# Substitutions in a minibinder against a Cohaesibacter cyclic nucleotide-binding protein

The binder covered a mostly helical surface of a cyclic nucleotide-binding domain-containing protein from Cohaesibacter, where exposed hydrophobic side chains lay among charged ones. All structures and binding effects here were inferred by computation, not observed in experiments.

Target sequence: MLLCDEVETLTHTSLFECLDKTKLKLLAFNSDRVKFMPGQTLFARGDEGDFAFVVLSGQVDVFVDVGEGDRQKVREASNGDLIGEMSIIANRPHQKTAIAKTSTESLRIGKQCFLKVIEGCPKTSANVISHLGHRLSEETRSMENPVS

Starting binder, 93 residues: SEFDEEIDELLDELEEVLEEIREADGGDFENGPFLRRSREEWKEFIRELAEDDDEAAEEFLIEFIRNPPNKEKYEKVAEIIIEVLEIFKELRQ

Backbone model:
Amino acid sequence: MLLCDEVETLTHTSLFECLDKTKLKLLAFNSDRVKFMPGQTLFARGDEGDFAFVVLSGQVDVFVDVGEGDRQKVREASNGDLIGEMSIIANRPHQKTAIAKTSTESLRIGKQCFLKVIEGCPKTSANVISHLGHRLSEETRSMENPVS
Amino acid sequence: SEFDEEIDELLDELEEVLEEIREADGGDFENGPFLRRSREEWKEFIRELAEDDDEAAEEFLIEFIRNPPNKEKYEKVAEIIIEVLEIFKELRQ
């Protein structure tokens, strides 16, 4: 089966849970598998929101700027997690910086493909709203309890 | 065998059209990596789509491929994919 690892990971990606396997195959076929070494940046604050990433393996830390050149980790992403999608959904440059903590393989999904996949699912609005609510809750909690 | 030859000819044509699109677009692939997929990846992908026989997903793929820039060449890509899909589906009957 073509792209079986990628499709399997996508079945565990919450935003895409309403998609059947054929649509997941289409998504994987029209996405790149990209490797990042520890310390490499997936996307940085201010970059155009051209891509979202699903982590296939490894761990990615996501940071917000907190002033004076300092950063605060607000999320850790691993297998099945989607990052960078907020920039696409909101149609804004990335507001966060994502850096590989370990050797990471990812599925890099283009903006146009991402939006078409979401628009094609009848339950997409509910899934997007739930996803946004979950991400807002995670980020609020992280800011209230910053990693020391 | 005769079906195999027809598929091979269509995939050769697909590869040529994809190369023309790559050259015309200067590497700007708004439709993503499907333009960079190999001939063998396309063959297997279309075979799997035909096996799944999901008309809605097939329509989604075709609509996604049809893109305003270089519309004539993307239309040709869609036509080739439809023909290959049809042949694979006939082979399964």
């Amino acid at each position: 089966m073509l792209l079986c690892d990628e499709v399997e990971t996508l079945t565990h990606t919450s935003l895409f849970e309403c998609l059947d396997k054929t649509k997941l195959k289409l998504l994987a076929f029209n996405s790149d598998r990209v490797k990042f070494m520890p310390g490499q940046t997936l996307f940085a604050r201010g970059d155009e929101g051209d891509f979202a990433f699903v982590v296939l393996s490894g761990q990615v830390d996501v940071f917000v700027d907190v002033g004076e050149g300092d950063r605060q980790k607000v999320r850790e992403a691993s297998n099945g997690d989607l990052i960078g999608e907020m920039s696409i959904i909101a149609n804004r440059p990335h507001q966060k910086t994502a850096i590989a903590k370990t050797s990471t393989e990812s599925l890099r999904i283009g903006k146009q493909c991402f939006l078409k996949v979401i628009e094609g699912c009848p339950k997409t609005s509910a899934n997007v709203i739930s996803h946004l609510g979950h991400r807002l809750s995670e980020e609020t909690r992280s800011m209230e309890n910053p990693v020391s | 065998s005769e079906f195999d030859e027809e598929i091979d000819e269509l995939l050769d044509e697909l590869e040529e059209v994809l190369e023309e699109i790559r050259e015309a677009d200067g590497g700007d692939f708004e439709n993503g990596p499907f333009l960079r997929r190999s001939r063998e990846e396309w063959k297997e992908f279309i075979r799997e789509l035909a096996e799944d026989d999901d008309e809605a997903a097939e329509e989604f793929l075709i609509e996604f491929i049809r893109n305003p820039p270089n519309k004539e060449k993307y239309e040709k890509v869609a036509e080739i994919i439809i023909e290959v899909l049809e042949i694979f589906k006939e082979l399964r009957q």

On the target, the site ran from the N-terminus across a helix bearing K25, L26, F29 and N30 to a second helix bearing C113 and K116. Each round altered the reference, meaning the best design up to that point, and was judged against it.

## Round 1: R37M/E48K/D52S

The predicted effect of R37M/E48K/D52S on binding was a large reduction, and the variant could not be placed reliably. Binder R37 had hydrogen-bonded to the backbone of target A28, F29 and S31, which methionine's side chain cannot do. Binder E48 and D52 had both formed salt bridges with target K25, so several polar links were probably lost together.

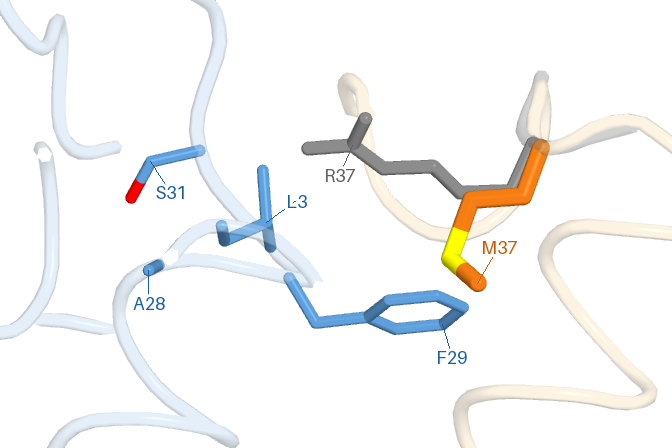
R37M on the earlier design's pose near target A28, F29 and S31, with the old side chain gray, the new one orange and target residues blue. Throughout, dashed lines are the polar contacts of just the one model drawn; the discussion ignores those that don't recur across predictions.

## Round 2: F45E/E48D

Binding after F45E/E48D was predicted to be much weaker, with no dependable pose. Binder F45 had rested against target L2, K25, L26 and F29, a largely greasy setting where a carboxylate would be costly to bury. Aspartate also shortened the reach of binder position 48 toward target K25.

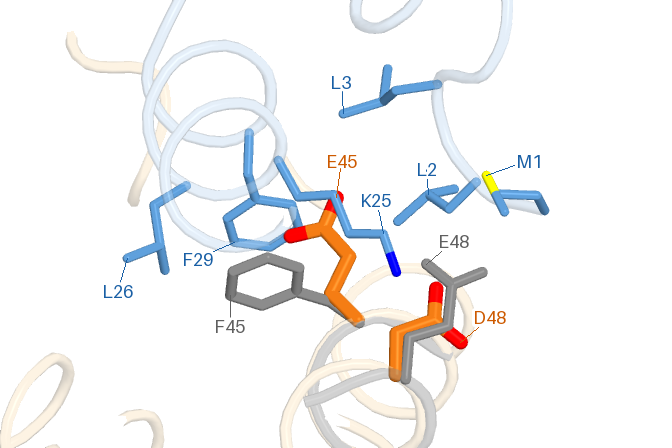
F45E/E48D on the earlier design's pose, near target L2, K25, L26 and F29.

## Round 3: E48L/F60E

For E48L/F60E, the prediction was a gain of affinity, and this variant became the reference. The pose shifted. Binder position 48 traded its salt bridge with target K25 for contact with L3, C4 and K25, plus a backbone hydrogen bond to K25. Position 60 left target L26, K116 and V117 to lie against T22 and pair with K23, despite the like charge of D20 nearby. Binder E30 also gained a salt bridge with target K116. Both new side chains seemed to suit their surroundings, but neither was tested alone.

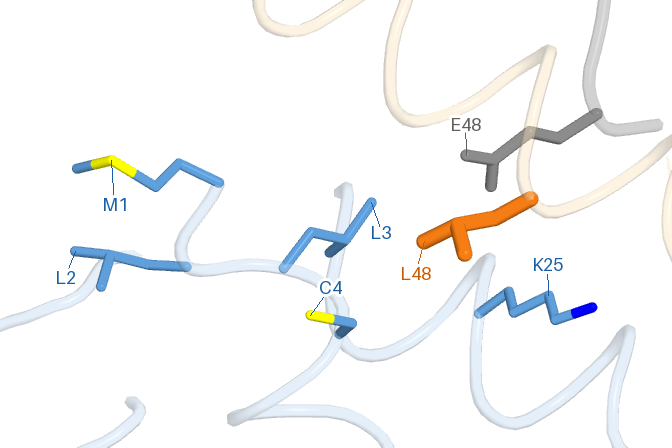
E48L beside target L2, L3, C4 and K25.

## Round 4: E60H/L61W/F64Y

Relative to the reference, E60H/L61W/F64Y made the modelled interaction weaker. Binder H60 hydrogen-bonded to target D20 but gave up the K23 salt bridge. Binder W61 met target L26 more fully, and Y64 kept the phenylalanine's contacts with target L26, N30, C113 and K116. The lost charge pair may have outweighed the added packing.

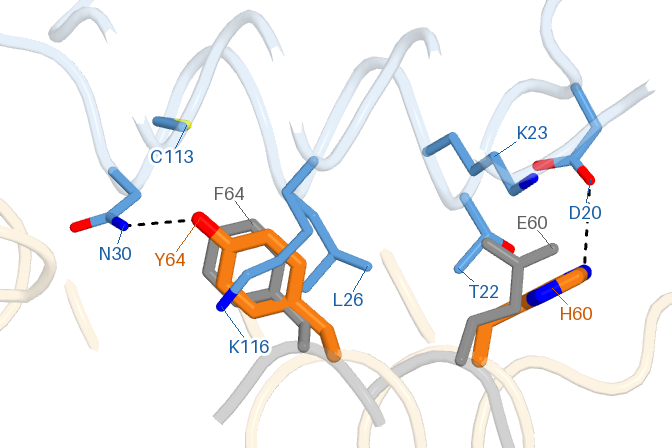
F64Y and E60H with target D20, K23, L26, N30 and K116.

## Round 5: G32I/D52E/E63Y

G32I/D52E/E63Y had a strongly unfavorable predicted effect on binding and left the pose uncertain. Binder G32 had only grazed target N30, so a branched side chain may have crowded that spot. D52E lengthened an acid already paired with target K25, while binder E63 had made no consistent contact.

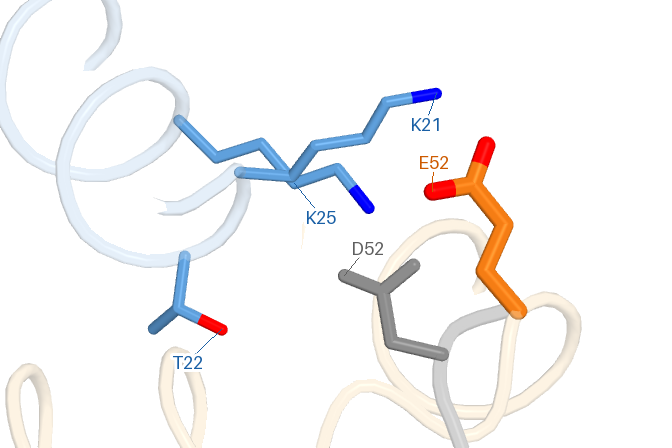
D52E on the earlier design's pose, near target K21, T22 and K25.

## Round 6: G32L/E44W/E60Y

Carrying G32L/E44W/E60Y, the modelled complex appeared far less stable than the reference and had no trustworthy arrangement. Bulk again replaced binder G32. Tryptophan replaced binder E44, which had touched target M1 and hydrogen-bonded to the L3 backbone, and tyrosine removed the charge facing target K23. Any of these could have contributed.

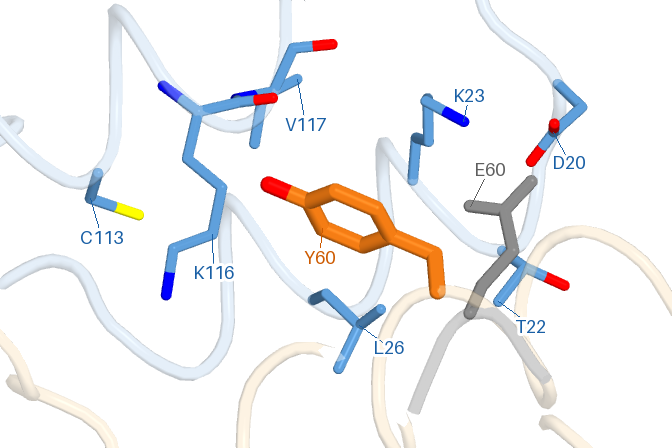
E60Y on the earlier design's pose, near target D20, T22, K23 and L26.

## Round 7: N31K/F64W

The computed effect of N31K/F64W on binding was a steep reduction. Binder position 31 lost its contact with target F51. Binder W64 still touched target L26, N30, C113 and K116 but lost the backbone hydrogen bond to K116, and binder E30 lost its links to target Q112 and K116. The larger ring may have disturbed this edge of the interface.

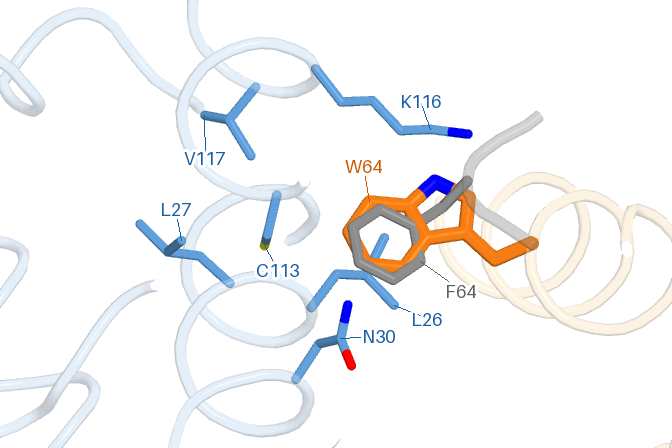
F64W among target L26, N30, C113 and K116.

## Round 8: F34L/F45H

Binding after F34L/F45H was expected to be far weaker, and no reliable pose emerged. Both binder phenylalanines had touched target F29, with F34 also meeting N30 and F45 meeting L3, K25 and L26. A smaller leucine and a more polar histidine probably covered this patch less well.

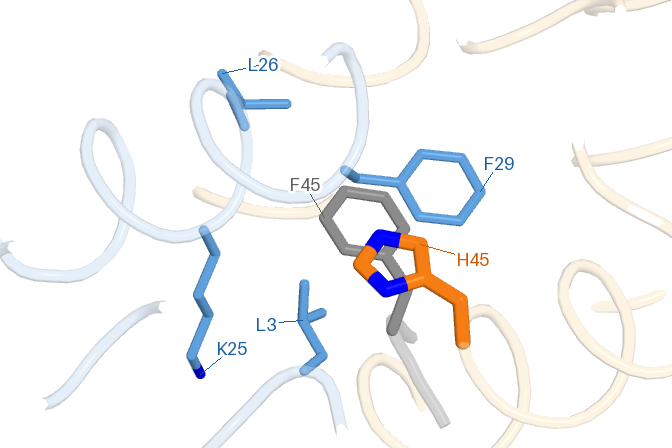
F45H with target L3, K25, L26 and F29.

## Round 9: F45M/F64M

For F45M/F64M, the prediction was a large loss of affinity, with the binder's position unresolved. Both binder rings had contacted target L26. Methionine kept their hydrophobic character, which suggested that a flat, rigid shape mattered at one or both positions.

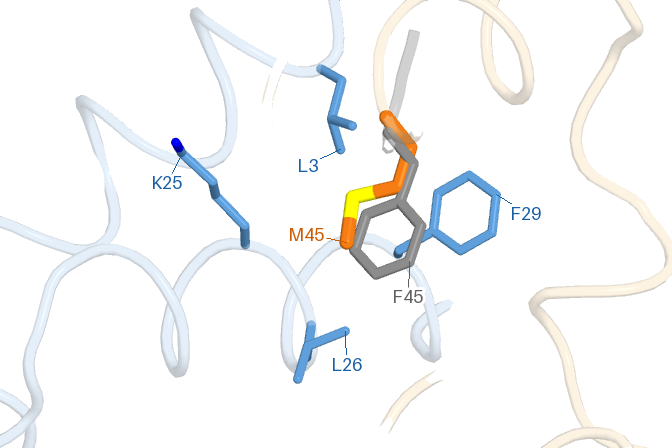
F45M with target L3, K25, L26 and F29.

## Round 10: R36K/F64S

Relative to the reference, R36K/F64S made the predicted interaction much weaker and gave no credible pose. Binder R36 had only brushed target D32, and lysine preserved its charge. F64S seemed the likelier cause, since serine could not span target L26, N30, C113 and K116.

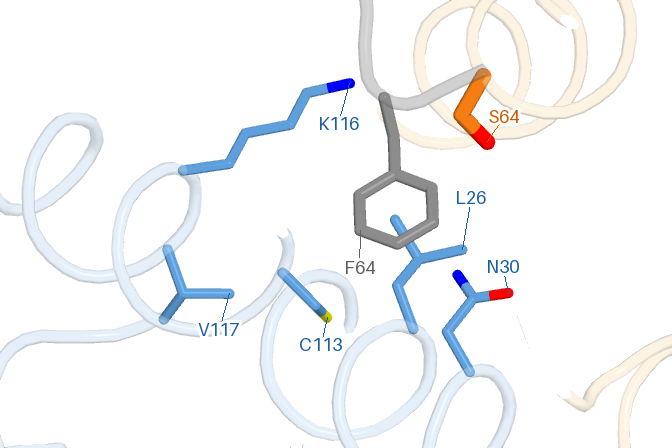
F64S near target L26, N30, C113 and K116.

## Round 11: P33T/F34A/E60M

P33T/F34A/E60M was computed to be highly unfavorable for binding, and its placement remained uncertain. Binder P33 and F34 had together covered target F29 through D32. The substitutions removed proline's rigidity, the neighboring aromatic ring and the acid paired with target K23, so their costs could not be separated.

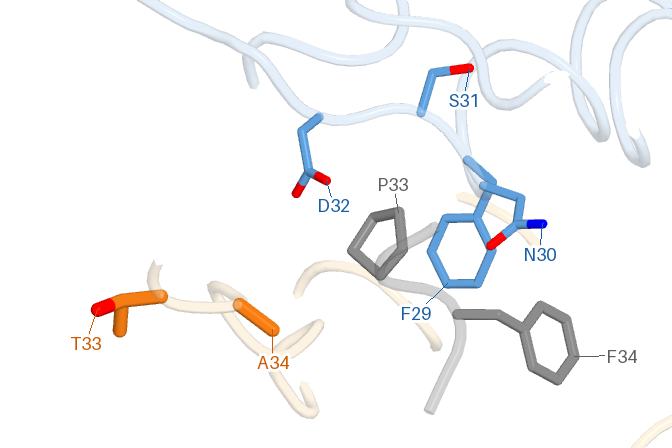
P33T/F34A on the earlier design's pose, along target F29, N30, S31 and D32.

## Round 12: F29L/E44R

Carrying F29L/E44R, the predicted complex looked much less stable than the reference. Binder position 29 lost its backbone hydrogen bond to target N30, and R44 kept none of the glutamate's contacts with target M1 and L3. Neither new residue engaged the target steadily, and the salt bridge from binder E30 to target K116 also disappeared.

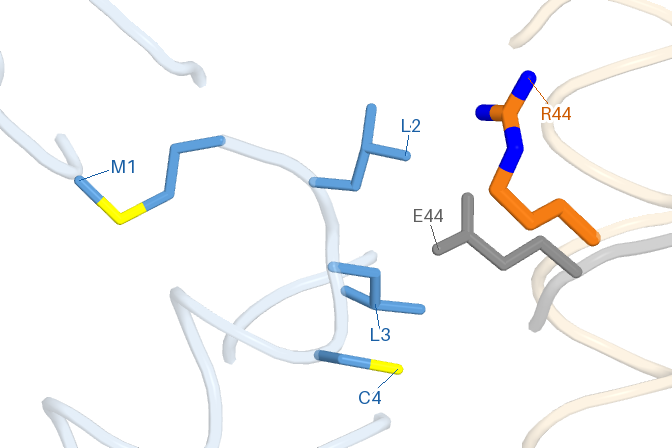
E44R near target M1, L2, L3 and C4.

## Round 13: F34G/F64T

The modelled effect of F34G/F64T on binding was a sharp reduction. Binder G34 only skimmed target F29 and lost the backbone hydrogen bond to N30. Binder T64 retained just a light touch on target N30. A new salt bridge from binder R37 to target E6 apparently could not make up for both missing rings.

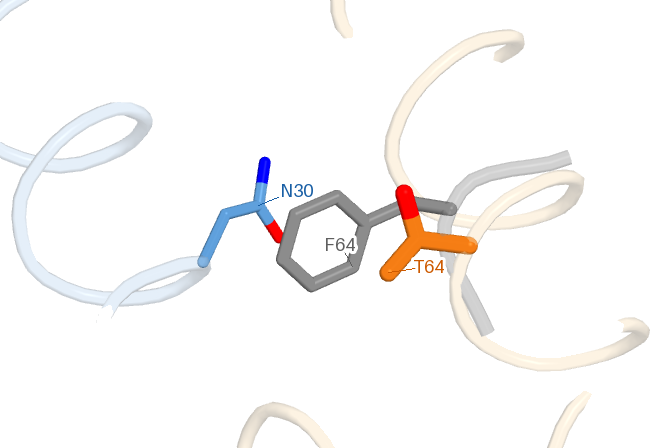
F64T near target N30, with the old binder laid onto the new pose.

## Round 14: L48S/L49V/D52E

Binding after L48S/L49V/D52E was predicted to be considerably weaker. Binder S48 stayed against target K25 but no longer reached L3 or C4. Binder position 49 moved its contact from target K25 to T22, while E52 kept the K25 salt bridge and added contact with K21. Lost hydrophobic cover near the target's N-terminus was one plausible cause.

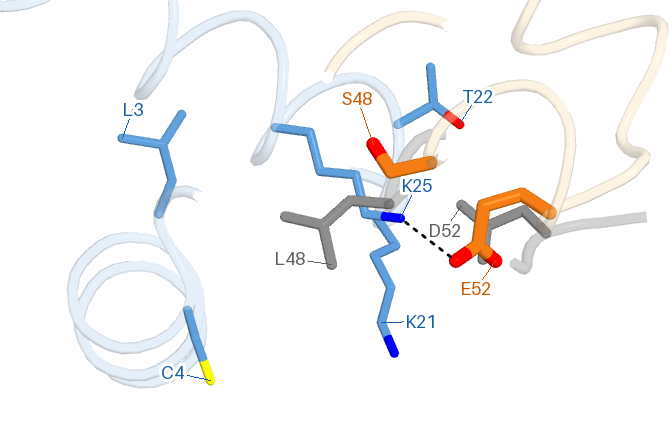
L48S and D52E with target L3, C4, K21 and K25.

## Round 15: E30L/P33T/E41R

For E30L/P33T/E41R, the prediction was a major loss of affinity. Binder L30 met target Q112 and C113 but could not pair with K116, T33 lost contact with target D32, and R41 gained target L3, F29 and a salt bridge to E6. Hydrogen bonds from binder F34 to target N30 and from binder R37 to target A28 vanished, suggesting that this segment sat less snugly.

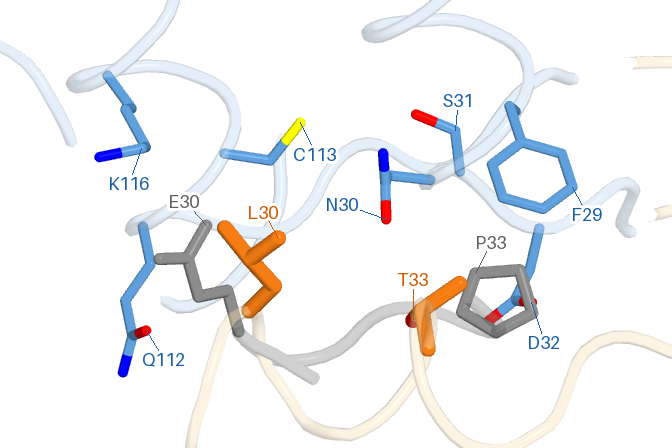
E30L and P33T with target N30, S31, D32, Q112 and K116.

## Round 16: D54N/L61I/I65F

Relative to the reference, D54N/L61I/I65F made the predicted interaction stronger, and the variant became the new reference. Binder D54 had lacked a steady partner, whereas neutral N54 hydrogen-bonded to target D20, an acid that aspartate would tend to repel. Binder I61 and F65 touched target L26 only lightly, and binder R66 gained a backbone hydrogen bond to target K116. No substitution could be credited alone. Binder F29 and E30 lost their links to target N30 and K116, so those were evidently dispensable here.

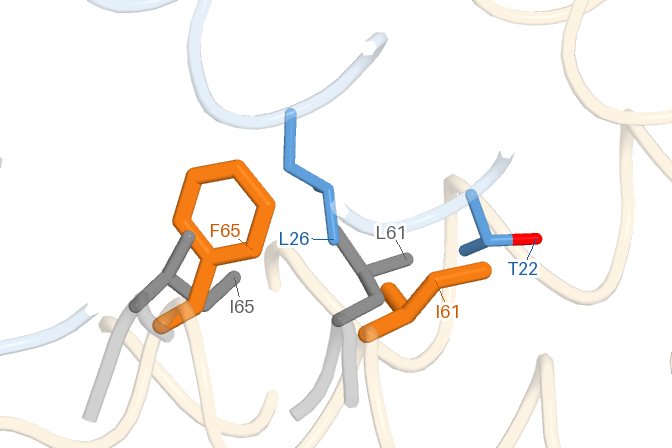
L61I and I65F near target T22 and L26.

## Round 17: E41R/F45L/F64M

E41R/F45L/F64M had an unfavorable computed effect on binding. Binder R41 again paired with target E6, and L45 kept the phenylalanine's partners. Binder M64, however, only grazed target L26 and N30, losing C113 and the hydrogen bond to K116. Binder P33 and F34 also lost contacts, which may have added to the cost.

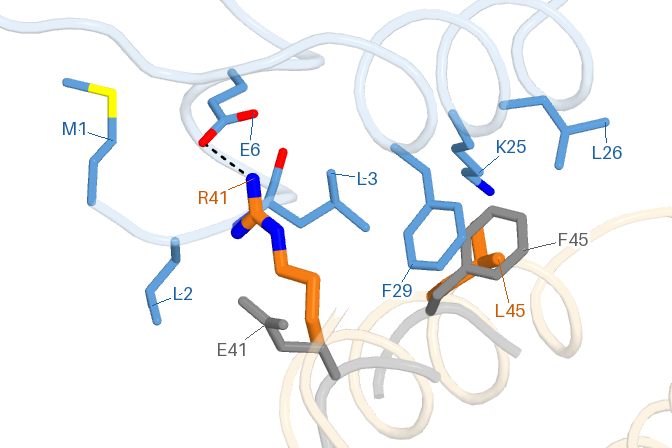
F45L and E41R with target L3, E6, K25, L26 and F29.

## The resulting design

The best design came from round 16 and carried E48L/D54N/F60E/L61I/I65F. It was predicted to bind far better than the start, and its interface was modelled with confidence.

Final binder: SEFDEEIDELLDELEEVLEEIREADGGDFENGPFLRRSREEWKEFIRLLAEDDNEAAEEEIIEFFRNPPNKEKYEKVAEIIIEVLEIFKELRQ

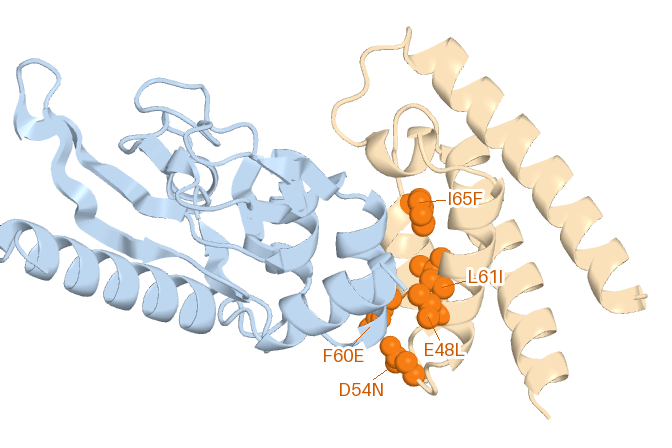
The whole final complex, with the target pale blue, the binder pale orange and side chains that differ from the start as orange spheres.

## What this target wants from a binder

The predictions favored phenylalanines at binder positions 34, 45 and 64, covering target L26, F29, N30 and C113, and a leucine at 48 reaching target L3 and C4. Binder P33 and R37 held the adjoining stretch, with the arginine bonding to the target backbone.

At the polar rim, they favored acids at binder positions 52 and 60, facing target K25 and K23, and a neutral hydrogen-bonding residue at 54 beside target D20.

They disfavored variants that replaced any of those phenylalanines, even with other aromatic or hydrophobic residues, added bulk at binder G32, or replaced binder P33 or E44. Because substitutions always came in groups, these preferences for individual positions remained inferences.